# A nanobody on the ribonuclease P protein: one design, mutant by mutant

Our target is the protein component of ribonuclease P from a Bacteroidota bacterium, part of the enzyme that trims precursor transfer RNAs. The binder is a nanobody, a single antibody domain with three variable loops, CDR1 to CDR3. Both chains are numbered sequentially from their first residue.

Target sequence: MINSQTLGRTERLKSRKLIEQVFREGKSITAFPLRLTYARSAVAMSPLQAGFTASSKNFKKATDRNRIKRLLREAYRKQKHQLQSLAPEPEGPIVLFIIYTDKELPTFTLVEEKMKQLIDKLLNQLTINP

Starting nanobody: QVQLVESGGGLVQAGASLRLSCAASGSLSDNIGSYMGWYRQAPGKQRELVAAILIASGYTNYADSVKGRFTISRDRAKNMVYLQMNSLKPEDTAVYYCNFFEYKDDSFEESWGQGTQVTVSS

The two are predicted to dock like this:
Amino acid sequence: MINSQTLGRTERLKSRKLIEQVFREGKSITAFPLRLTYARSAVAMSPLQAGFTASSKNFKKATDRNRIKRLLREAYRKQKHQLQSLAPEPEGPIVLFIIYTDKELPTFTLVEEKMKQLIDKLLNQLTINP
Amino acid sequence: QVQLVESGGGLVQAGASLRLSCAASGSLSDNIGSYMGWYRQAPGKQRELVAAILIASGYTNYADSVKGRFTISRDRAKNMVYLQMNSLKPEDTAVYYCNFFEYKDDSFEESWGQGTQVTVSS
């Protein structure tokens, strides 16, 4: 049972094969400074999986990168219910990867606002091209 | 630290072809998930992925708007990536950026060229 406001282990994208598939086959959506890449994957074990990362070039300190990843995860966790309402379609599970591309440490307010824009764009894309 | 230099942009008429080149200097990792690719940015729009080629596997990925018209390829010996653009349309007008992306150790690194202008007149 998955709590609608938690981000469980099965909802986190950690498989190297799935990550490589997202980069190989995925479509990209931008709401600067966030970038989202997503793909449908028949081999994913959960209807919706998400990964989060930060630039090692832009942020040399691991603590800064971990903070960025935490902000991304928290913003996603609070808003993912909109994507969950699309329940698995015949086309298969959705895997997505969200990255932060700016050089400045973000505020949560910025991340939350842009996460909403990304999710809105993704929902629109899935409606047009399921 | 990878440095990327694009060339081959220009002004062409609709229906024409162009070939963009990207020279990479420095060490390119061939980790799973590393790719080179092309993004483009039209005035007033956000930068969008056009085409990518995975370094290790050679798999290619294209934006829907360019499938069947554009082909990405790589010359590993010369450390070059190319974008063959056929049947060009005015909506392909943009600054085209070469990109290198590497996902490693739960982080990413990304390098960009300075961009080359492609203008397609009707």
């Amino acid at each position: 049972m998955i709590n609608s406001q938690t981000l469980g282990r099965t909802e986190r994208l950690k498989s190297r094969k799935l990550i490589e598939q997202v980069f190989r086959e995925g479509k990209s959506i931008t709401a600067f400074p966030l970038r989202l890449t997503y793909a449908r994957s028949a081999v994913a074990m959960s209807p919706l999986q998400a990964g989060f990362t930060a630039s090692s070039k832009n942020f040399k300190k691991a603590t800064d990168r971990n903070r960025i990843k935490r902000l991304l995860r928290e913003a996603y966790r609070k808003q993912k219910h909109q994507l969950q309402s699309l329940a698995p379609e015949p086309e298969g599970p959705i895997v997505l990867f969200i990255i932060y591309t700016d050089k400045e440490l973000p505020t949560f307010t910025l991340v939350e606002e842009k996460m909403k824009q990304l999710i809105d764009k993704l929902l629109n894309q899935l409606t047009i091209n399921p | 630290q990878v440095q990327l230099v694009e060339s081959g942009g220009g002004l062409v008429q609709a229906g024409a072809s162009l070939r963009l080149s990207c020279a990479a200097s420095g060490s390119l990792s061939d980790n799973i998930g590393s790719y080179m690719g092309w993004y483009r940015q039209a005035p007033g729009k956000q930068r969008e992925l056009v085409a990518a080629i995975l370094i290790a596997s050679g798999y290619t990925n294209y934006a829907d708007s360019v499938k069947g018209r554009f082909t990405i390829s790589r010359d590993r010996a010369k450390n070059m990536v190319y974008l063959q653009m056929n049947s060009l349309k005015p909506e392909d007008t943009a600054v085209y950026y070469c990109n290198f992306f590497e996902y490693k150790d739960d982080s990413f690194e990304e390098s960009w060229g300075q961009g080359t202008q492609v203008t397609v007149s009707s």

Nothing here was measured: the structures are models, and the effects on binding are predictions made by scoring those modelled interfaces.

The starting design lies across a helix and neighbouring strands of the target. From CDR1, the binder's Ile32 rests against the target's Glu20. From CDR2, Leu54 and Tyr59 cover Arg24, while Asn61 hydrogen-bonds to the backbone of Arg24 and Gly26. Just beyond, Asp64 forms a salt bridge with Lys27.

CDR3 does much of the work. Phe101 and Tyr103 meet the target's Phe23, and Tyr103 also reaches Ile19, Thr53 and Phe97. Phe108 lies against Thr53, Ala54, Ser55 and Ile99, with its backbone bonded to Ala54 and Ser56. Around it are polar contacts: Asp106 with Lys69, Ser107 with Arg65, Glu109 with Ser56 and Glu110 with Arg35. This design is our first template.

## 1. Leu54 to Phe with Phe108 to Pro

This mutant carries two replacements, one in CDR2 and one in CDR3. The modelled interface deteriorates sharply, and the template stays.

In the template, Leu54 covers the target's Arg24, and Phe108 combines side-chain packing with backbone hydrogen bonds to Ala54 and Ser56. The mutant yields no reliable placement for either new residue. Proline lacks the backbone NH that other residues can offer, which probably hurts at a position so rich in backbone bonds. Still, the two replacements came together, so neither can be blamed alone.

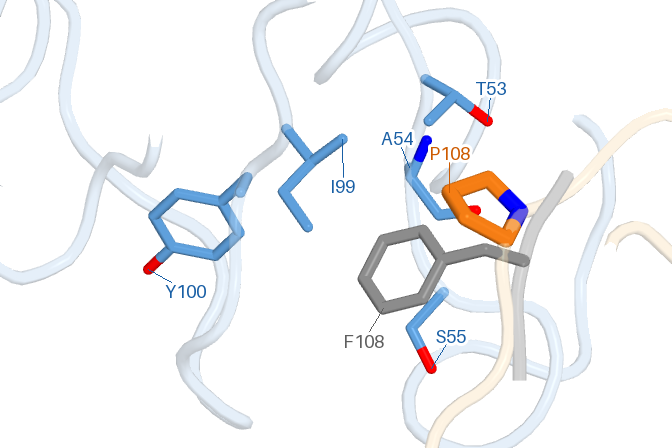
Phe108 to Pro, laid onto the earlier design's pose, with the old side chain gray, the new one orange, and the target's Thr53, Ala54, Ser55, Ile99 and Tyr100 blue. Only one of the repeated predictions is pictured each time, with dashes for its possible hydrogen bonds; the text counts only contacts that most of the models share.

## 2. Ser107 to Tyr

Here a small polar CDR3 residue becomes a large aromatic one. The modelled interface holds about level, so the template is kept.

Ser107 hydrogen-bonds to the target's Arg65. Tyr107 gives up that bond and lies against Ser56 and Arg65 instead. Nearby, the backbone bonds from Asp106 to Lys69 and from Phe108 to Ser56 also disappear. The likely reading is an even trade: more aromatic surface, fewer polar contacts.

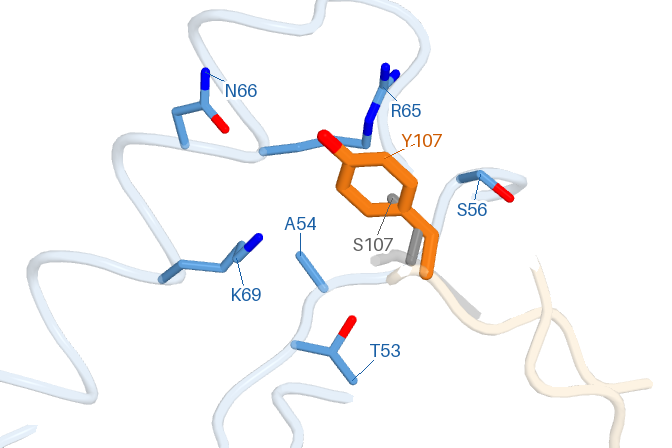
Ser107 to Tyr, with the target's Thr53, Ala54, Ser56, Arg65, Asn66 and Lys69.

## 3. Asn61 to Gly

This replacement removes a whole side chain at the end of CDR2. The modelled interface deteriorates badly, and the template remains as it was.

Asn61 uses its side chain to hydrogen-bond to the backbone of the target's Arg24 and Gly26, and it also touches Arg24 and Glu25. Glycine has no side chain with which to do any of this, which probably explains much of the loss. The mutant's own pose is too uncertain to show what takes its place.

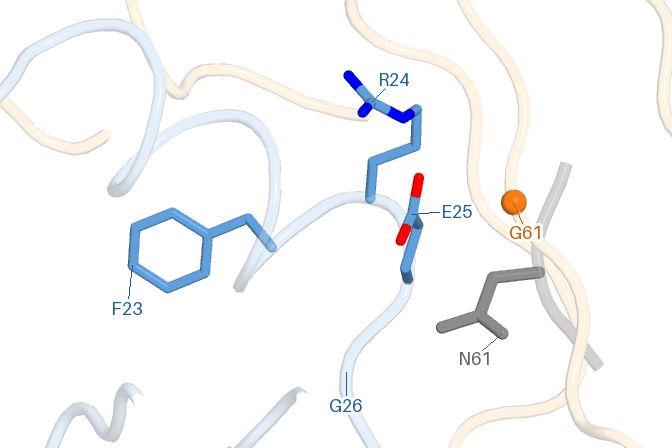
Asn61 to Gly, with the target's Phe23, Arg24, Glu25 and Gly26.

## 4. Leu54 to Glu with Phe108 to Ser

Two positions change again, this time to an acidic residue in CDR2 and a small polar one in CDR3. The result is a steep deterioration of the modelled interface, and the template stands.

Leu54 had been lying on Arg24, and Phe108 on Thr53, Ala54, Ser55 and Ile99. Neither new side chain can be placed with confidence. Serine is too small to replace phenylalanine's aromatic surface, a plausible source of trouble, though the pairing with Glu54 prevents a firm verdict.

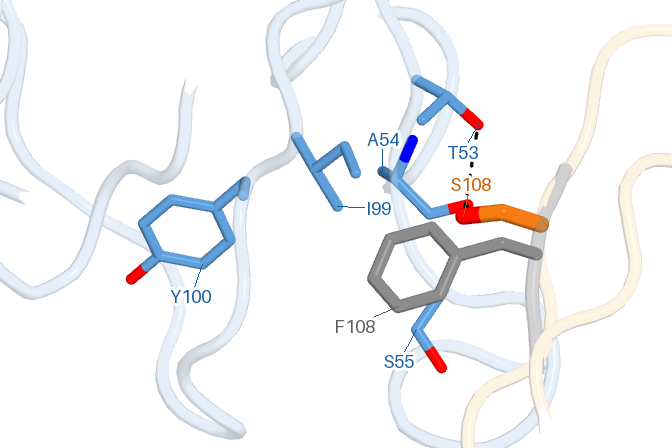
Phe108 to Ser, with the target's Thr53, Ala54, Ser55, Ile99 and Tyr100.

## 5. Leu54 to Tyr with Ser111 to Trp

Both replacements bring in large aromatic residues, one in CDR2 and one late in CDR3. The modelled interface deteriorates, plainly but less drastically than in the last mutant, and the template is retained.

On paper, the contacts grow. Tyr54 touches the target's Phe23 and Arg24 and hydrogen-bonds to their backbone, while Trp111 covers Lys57, which Ser111 hardly reached. Against that, Ser107 loses its hydrogen bond to Arg65. That one loss is not a full explanation, and the contacts do not tell us which replacement does the harm.

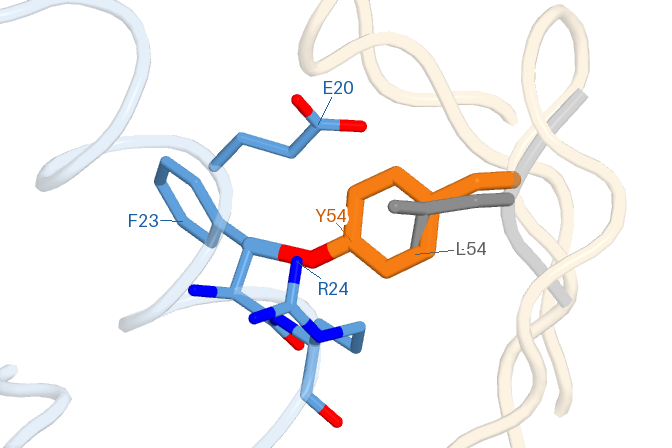
Leu54 to Tyr, with the target's Glu20, Phe23 and Arg24.

## 6. Tyr103 to Ser with Ser107 to Phe

In this CDR3 mutant, one position loses an aromatic ring and another gains one. The modelled interface deteriorates severely, so the template does not move.

Tyr103 spans the target's Ile19, Phe23, Thr53 and Phe97, and Ser107 bonds to Arg65. In the mutant, neither position has a dependable pose. Serine cannot cover the surface that tyrosine covered, so the change at 103 is a reasonable suspect, all the more because an aromatic residue at 107 was tolerated in the earlier Tyr107 mutant. The pair does not isolate it, however.

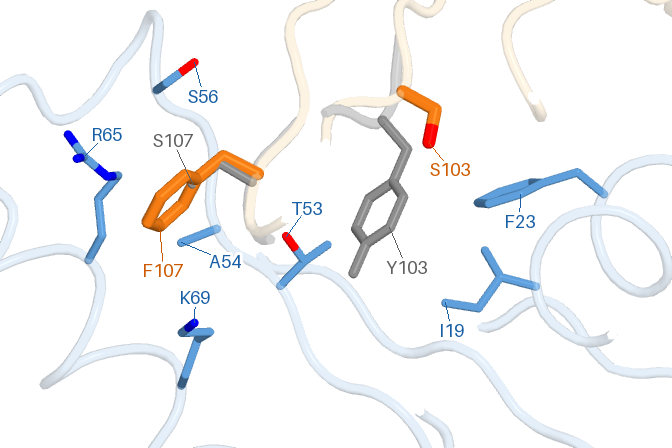
Ser107 to Phe and Tyr103 to Ser, with the target's Ile19, Phe23, Thr53, Ala54, Ser56, Arg65 and Lys69.

## 7. Ile32 to Arg with Phe108 to Tyr

One replacement puts a positive charge in CDR1; the other adds a hydroxyl group to the CDR3 aromatic. The modelled interface improves, and this mutant becomes the new template.

Ile32 merely rested against the target's Glu20. Arg32 keeps that contact and adds a salt bridge, a natural match of opposite charges. Tyr108 preserves the packing and backbone bonds of Phe108, and its side chain gains a hydrogen bond to the backbone of Tyr100. Either change could contribute to the gain; this mutant cannot divide the credit.

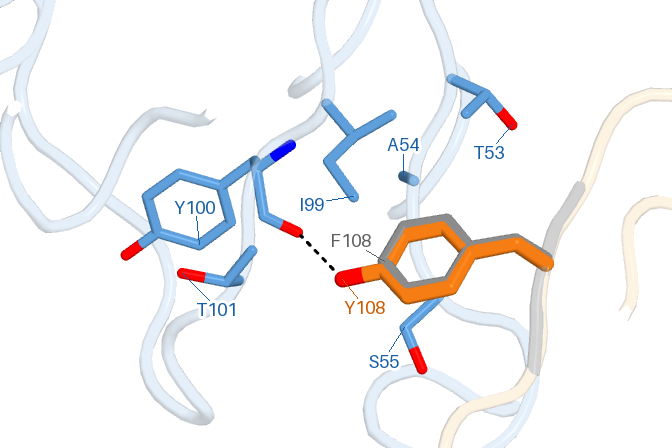
Phe108 to Tyr, with the target's Thr53, Ala54, Ser55, Ile99, Tyr100 and Thr101.

## 8. Phe101 to Leu

At this CDR3 position, an aromatic side chain gives way to a smaller aliphatic one. The modelled interface deteriorates heavily, and the template with Arg32 and Tyr108 is kept.

Phe101 packs against the target's Phe23 and Ile99. Leu101 is also hydrophobic, but the model finds no trustworthy position for it. The loss of the aromatic ring facing Phe23 may be what matters.

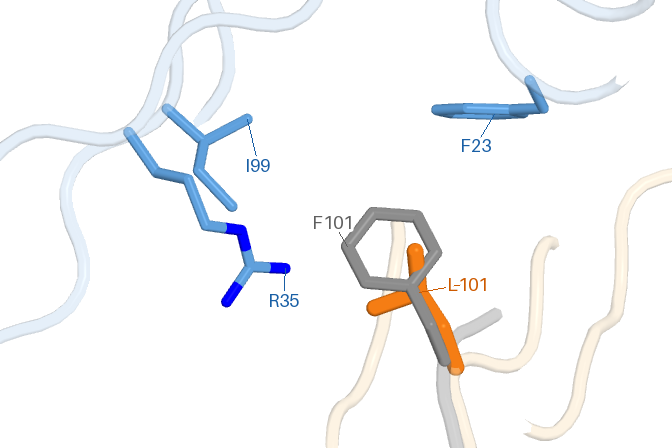
Phe101 to Leu, laid onto the earlier design's pose, with the target's Phe23, Arg35 and Ile99.

## 9. Asn61 to Asp

Back in CDR2, an amide becomes a carboxylate of nearly the same size. Again the modelled interface deteriorates strongly, and the template is unchanged.

In this template, Asn61 touches Arg24 and hydrogen-bonds to the backbone of Gly26. Asp61 has no confident placement. Since the size hardly changes, the likely problem is the swap of a neutral amide for a negative charge, possibly worsened by the target's Glu25 close by.

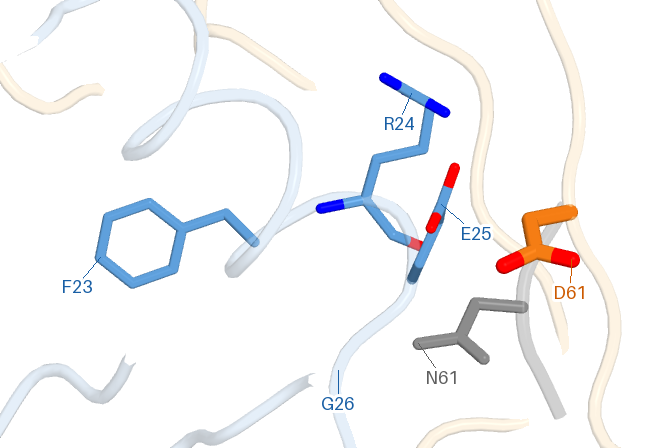
Asn61 to Asp, with the target's Phe23, Arg24, Glu25 and Gly26.

## 10. Tyr108 to Leu

The CDR3 aromatic is replaced by leucine. This causes a large deterioration of the modelled interface, and Tyr108 stays in the template.

Tyr108 lies on Thr53, Ala54, Ser55 and Ile99 and bonds to the backbone of Tyr100. Leu108 offers neither a ring nor a hydroxyl group, and its pose is unreliable. Hydrophobic character alone does not seem to satisfy this site.

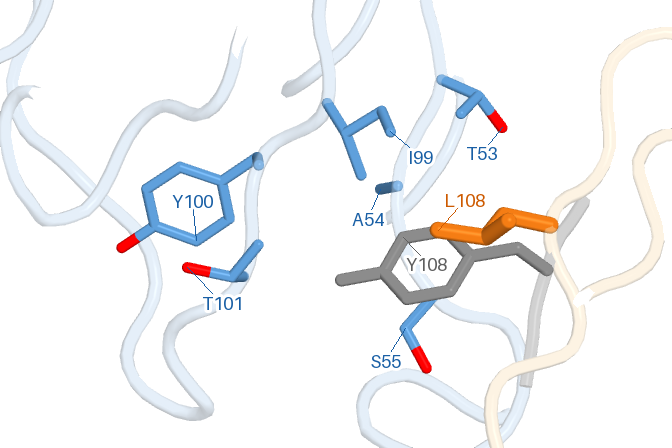
Tyr108 to Leu, with the target's Thr53, Ala54, Ser55, Ile99, Tyr100 and Thr101.

## 11. Leu54 to Gly

This CDR2 replacement trims leucine down to no side chain at all. The modelled interface improves, and the template now carries Gly54 alongside Arg32 and Tyr108.

Leu54 had been touching the target's Phe23 and Arg24; Gly54 makes no lasting contact. The contacts therefore do not explain the gain. What they do suggest is that a side chain here is dispensable.

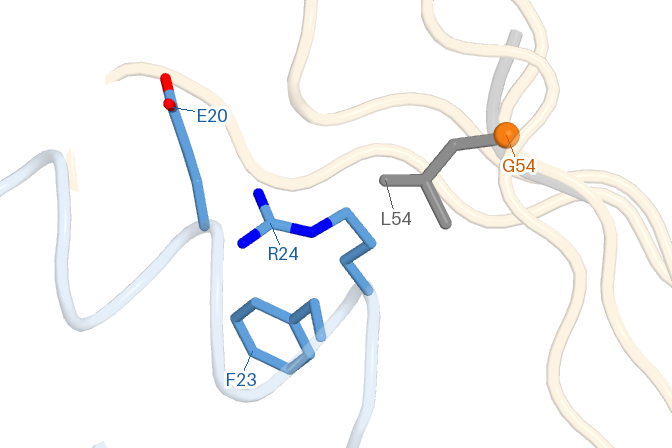
Leu54 to Gly, with the target's Glu20, Phe23 and Arg24.

## 12. Tyr108 to Leu, on the new template

The same replacement returns, now beside Gly54. The modelled interface once more deteriorates greatly, and the template is kept.

Tyr108 makes the same contacts as before, and Leu108 again lacks a confident pose. The change at position 54 has not made leucine acceptable, which fits the idea that an aromatic ring is needed.

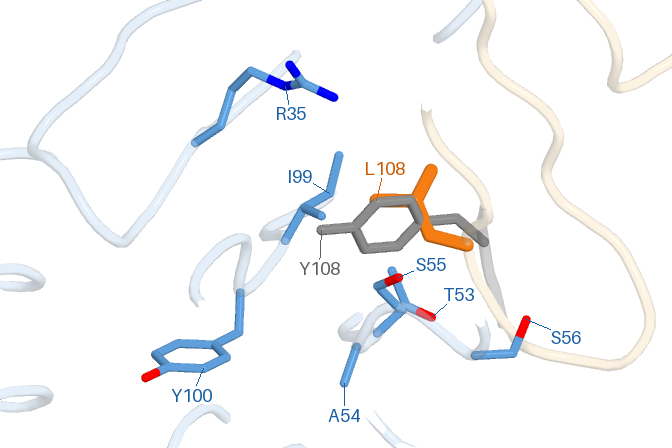
Tyr108 to Leu, with the target's Arg35, Thr53, Ala54, Ser55, Ser56, Ile99 and Tyr100.

## 13. Tyr108 to Phe

This replacement removes only the hydroxyl group, restoring the residue of the starting design. The modelled interface improves, and Phe108 joins Arg32 and Gly54 in the template.

The hydrogen bond to the backbone of Tyr100 goes, as does one backbone bond to Ser56. In return, the ring now packs on Tyr100 and Thr101 as well as Thr53, Ala54, Ser55 and Ile99. Broader nonpolar contact probably outweighs the lost polar ones.

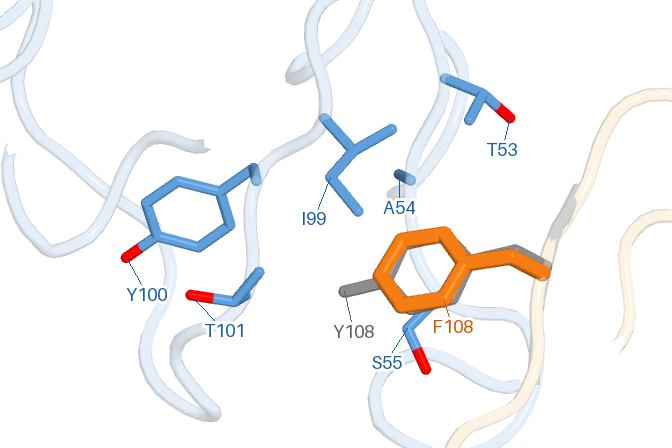
Tyr108 to Phe, with the target's Thr53, Ala54, Ser55, Ile99, Tyr100 and Thr101.

## 14. Ser107 to Gly with Phe108 to His

Two neighbours in CDR3 change together. The modelled interface deteriorates sharply, leaving the template in place.

Gly107 loses the hydrogen bond to Arg65 and makes only slight contact with the target. His108 gains hydrogen bonds around Thr53 and Ala54 but no longer packs on Tyr100 or Thr101. Asp106 shifts too, forming a salt bridge with Arg65 while giving up backbone bonds to Thr53 and Lys69. With gains and losses so mixed, the contacts alone do not account for so large a drop. Histidine's greater polarity may suit this site poorly.

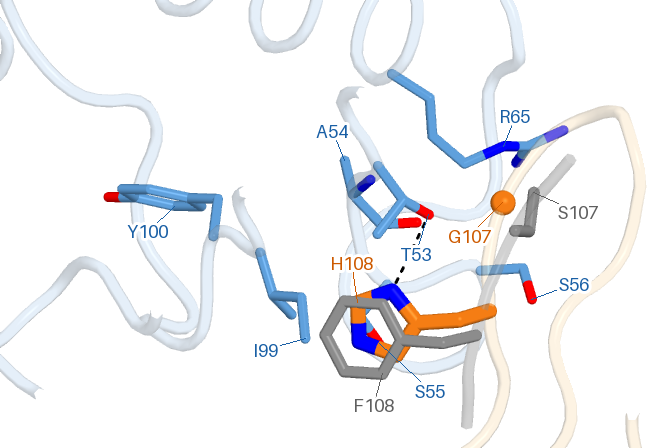
Phe108 to His and Ser107 to Gly, with the target's Thr53, Ala54, Ser55, Ser56, Arg65, Ile99 and Tyr100.

## 15. Asp106 to Gly

The last mutant removes an acidic side chain from CDR3. The modelled interface deteriorates markedly, and the template holds.

Curiously, the backbone hydrogen bonds to the target's Thr53 and Lys69 both survive in Gly106, so the listed contacts do not explain the result. Losing a negative charge close to Lys69 may play a part.

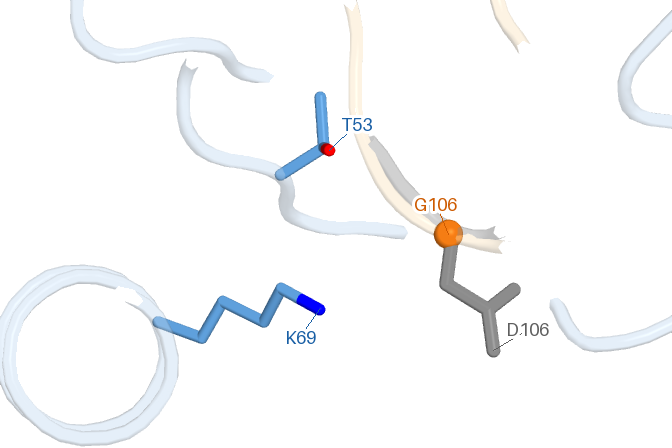
Asp106 to Gly, with the target's Thr53 and Lys69.

## What this target wants from a binder

The best design is therefore the template from mutant 13. It differs from the start at two positions, Arg32 and Gly54, and its modelled interface is much improved.

Final nanobody: QVQLVESGGGLVQAGASLRLSCAASGSLSDNRGSYMGWYRQAPGKQRELVAAIGIASGYTNYADSVKGRFTISRDRAKNMVYLQMNSLKPEDTAVYYCNFFEYKDDSFEESWGQGTQVTVSS

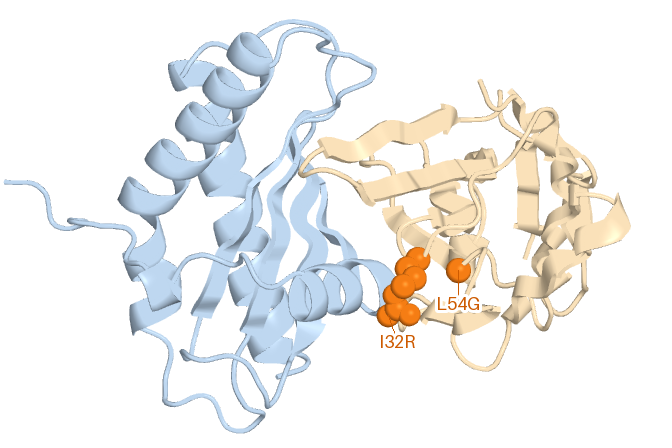
The whole final complex, with the target pale blue, the binder pale orange, and the side chains that differ from the start shown as orange spheres.

The predictions favor an aromatic residue at binder position 108, facing the target's Thr53, Ala54, Ser55 and Ile99. Phenylalanine does best and tyrosine is workable, while leucine fails twice on its own. Proline, serine and histidine also fare badly, though always with a second replacement. Position 101 likewise favors phenylalanine over leucine against Phe23. Tyr103 looks valuable for its broad contacts, but its only test was shared.

Asn61 should keep its neutral amide beside Arg24 and Gly26, since both glycine and aspartate cost heavily. Asp106 is also worth keeping, even if the reason is unclear. An arginine at 32 suits the acidic Glu20; its benefit is likely but was never tested alone.

Other positions ask for less. Position 107 accepts serine or tyrosine about equally. At 54, glycine is favored, while the bulkier or charged choices did poorly, always in company. The broad lesson is to keep aromatic rings on the nonpolar patch, match charges at its edges, and avoid assuming that more contacts mean stronger predicted binding.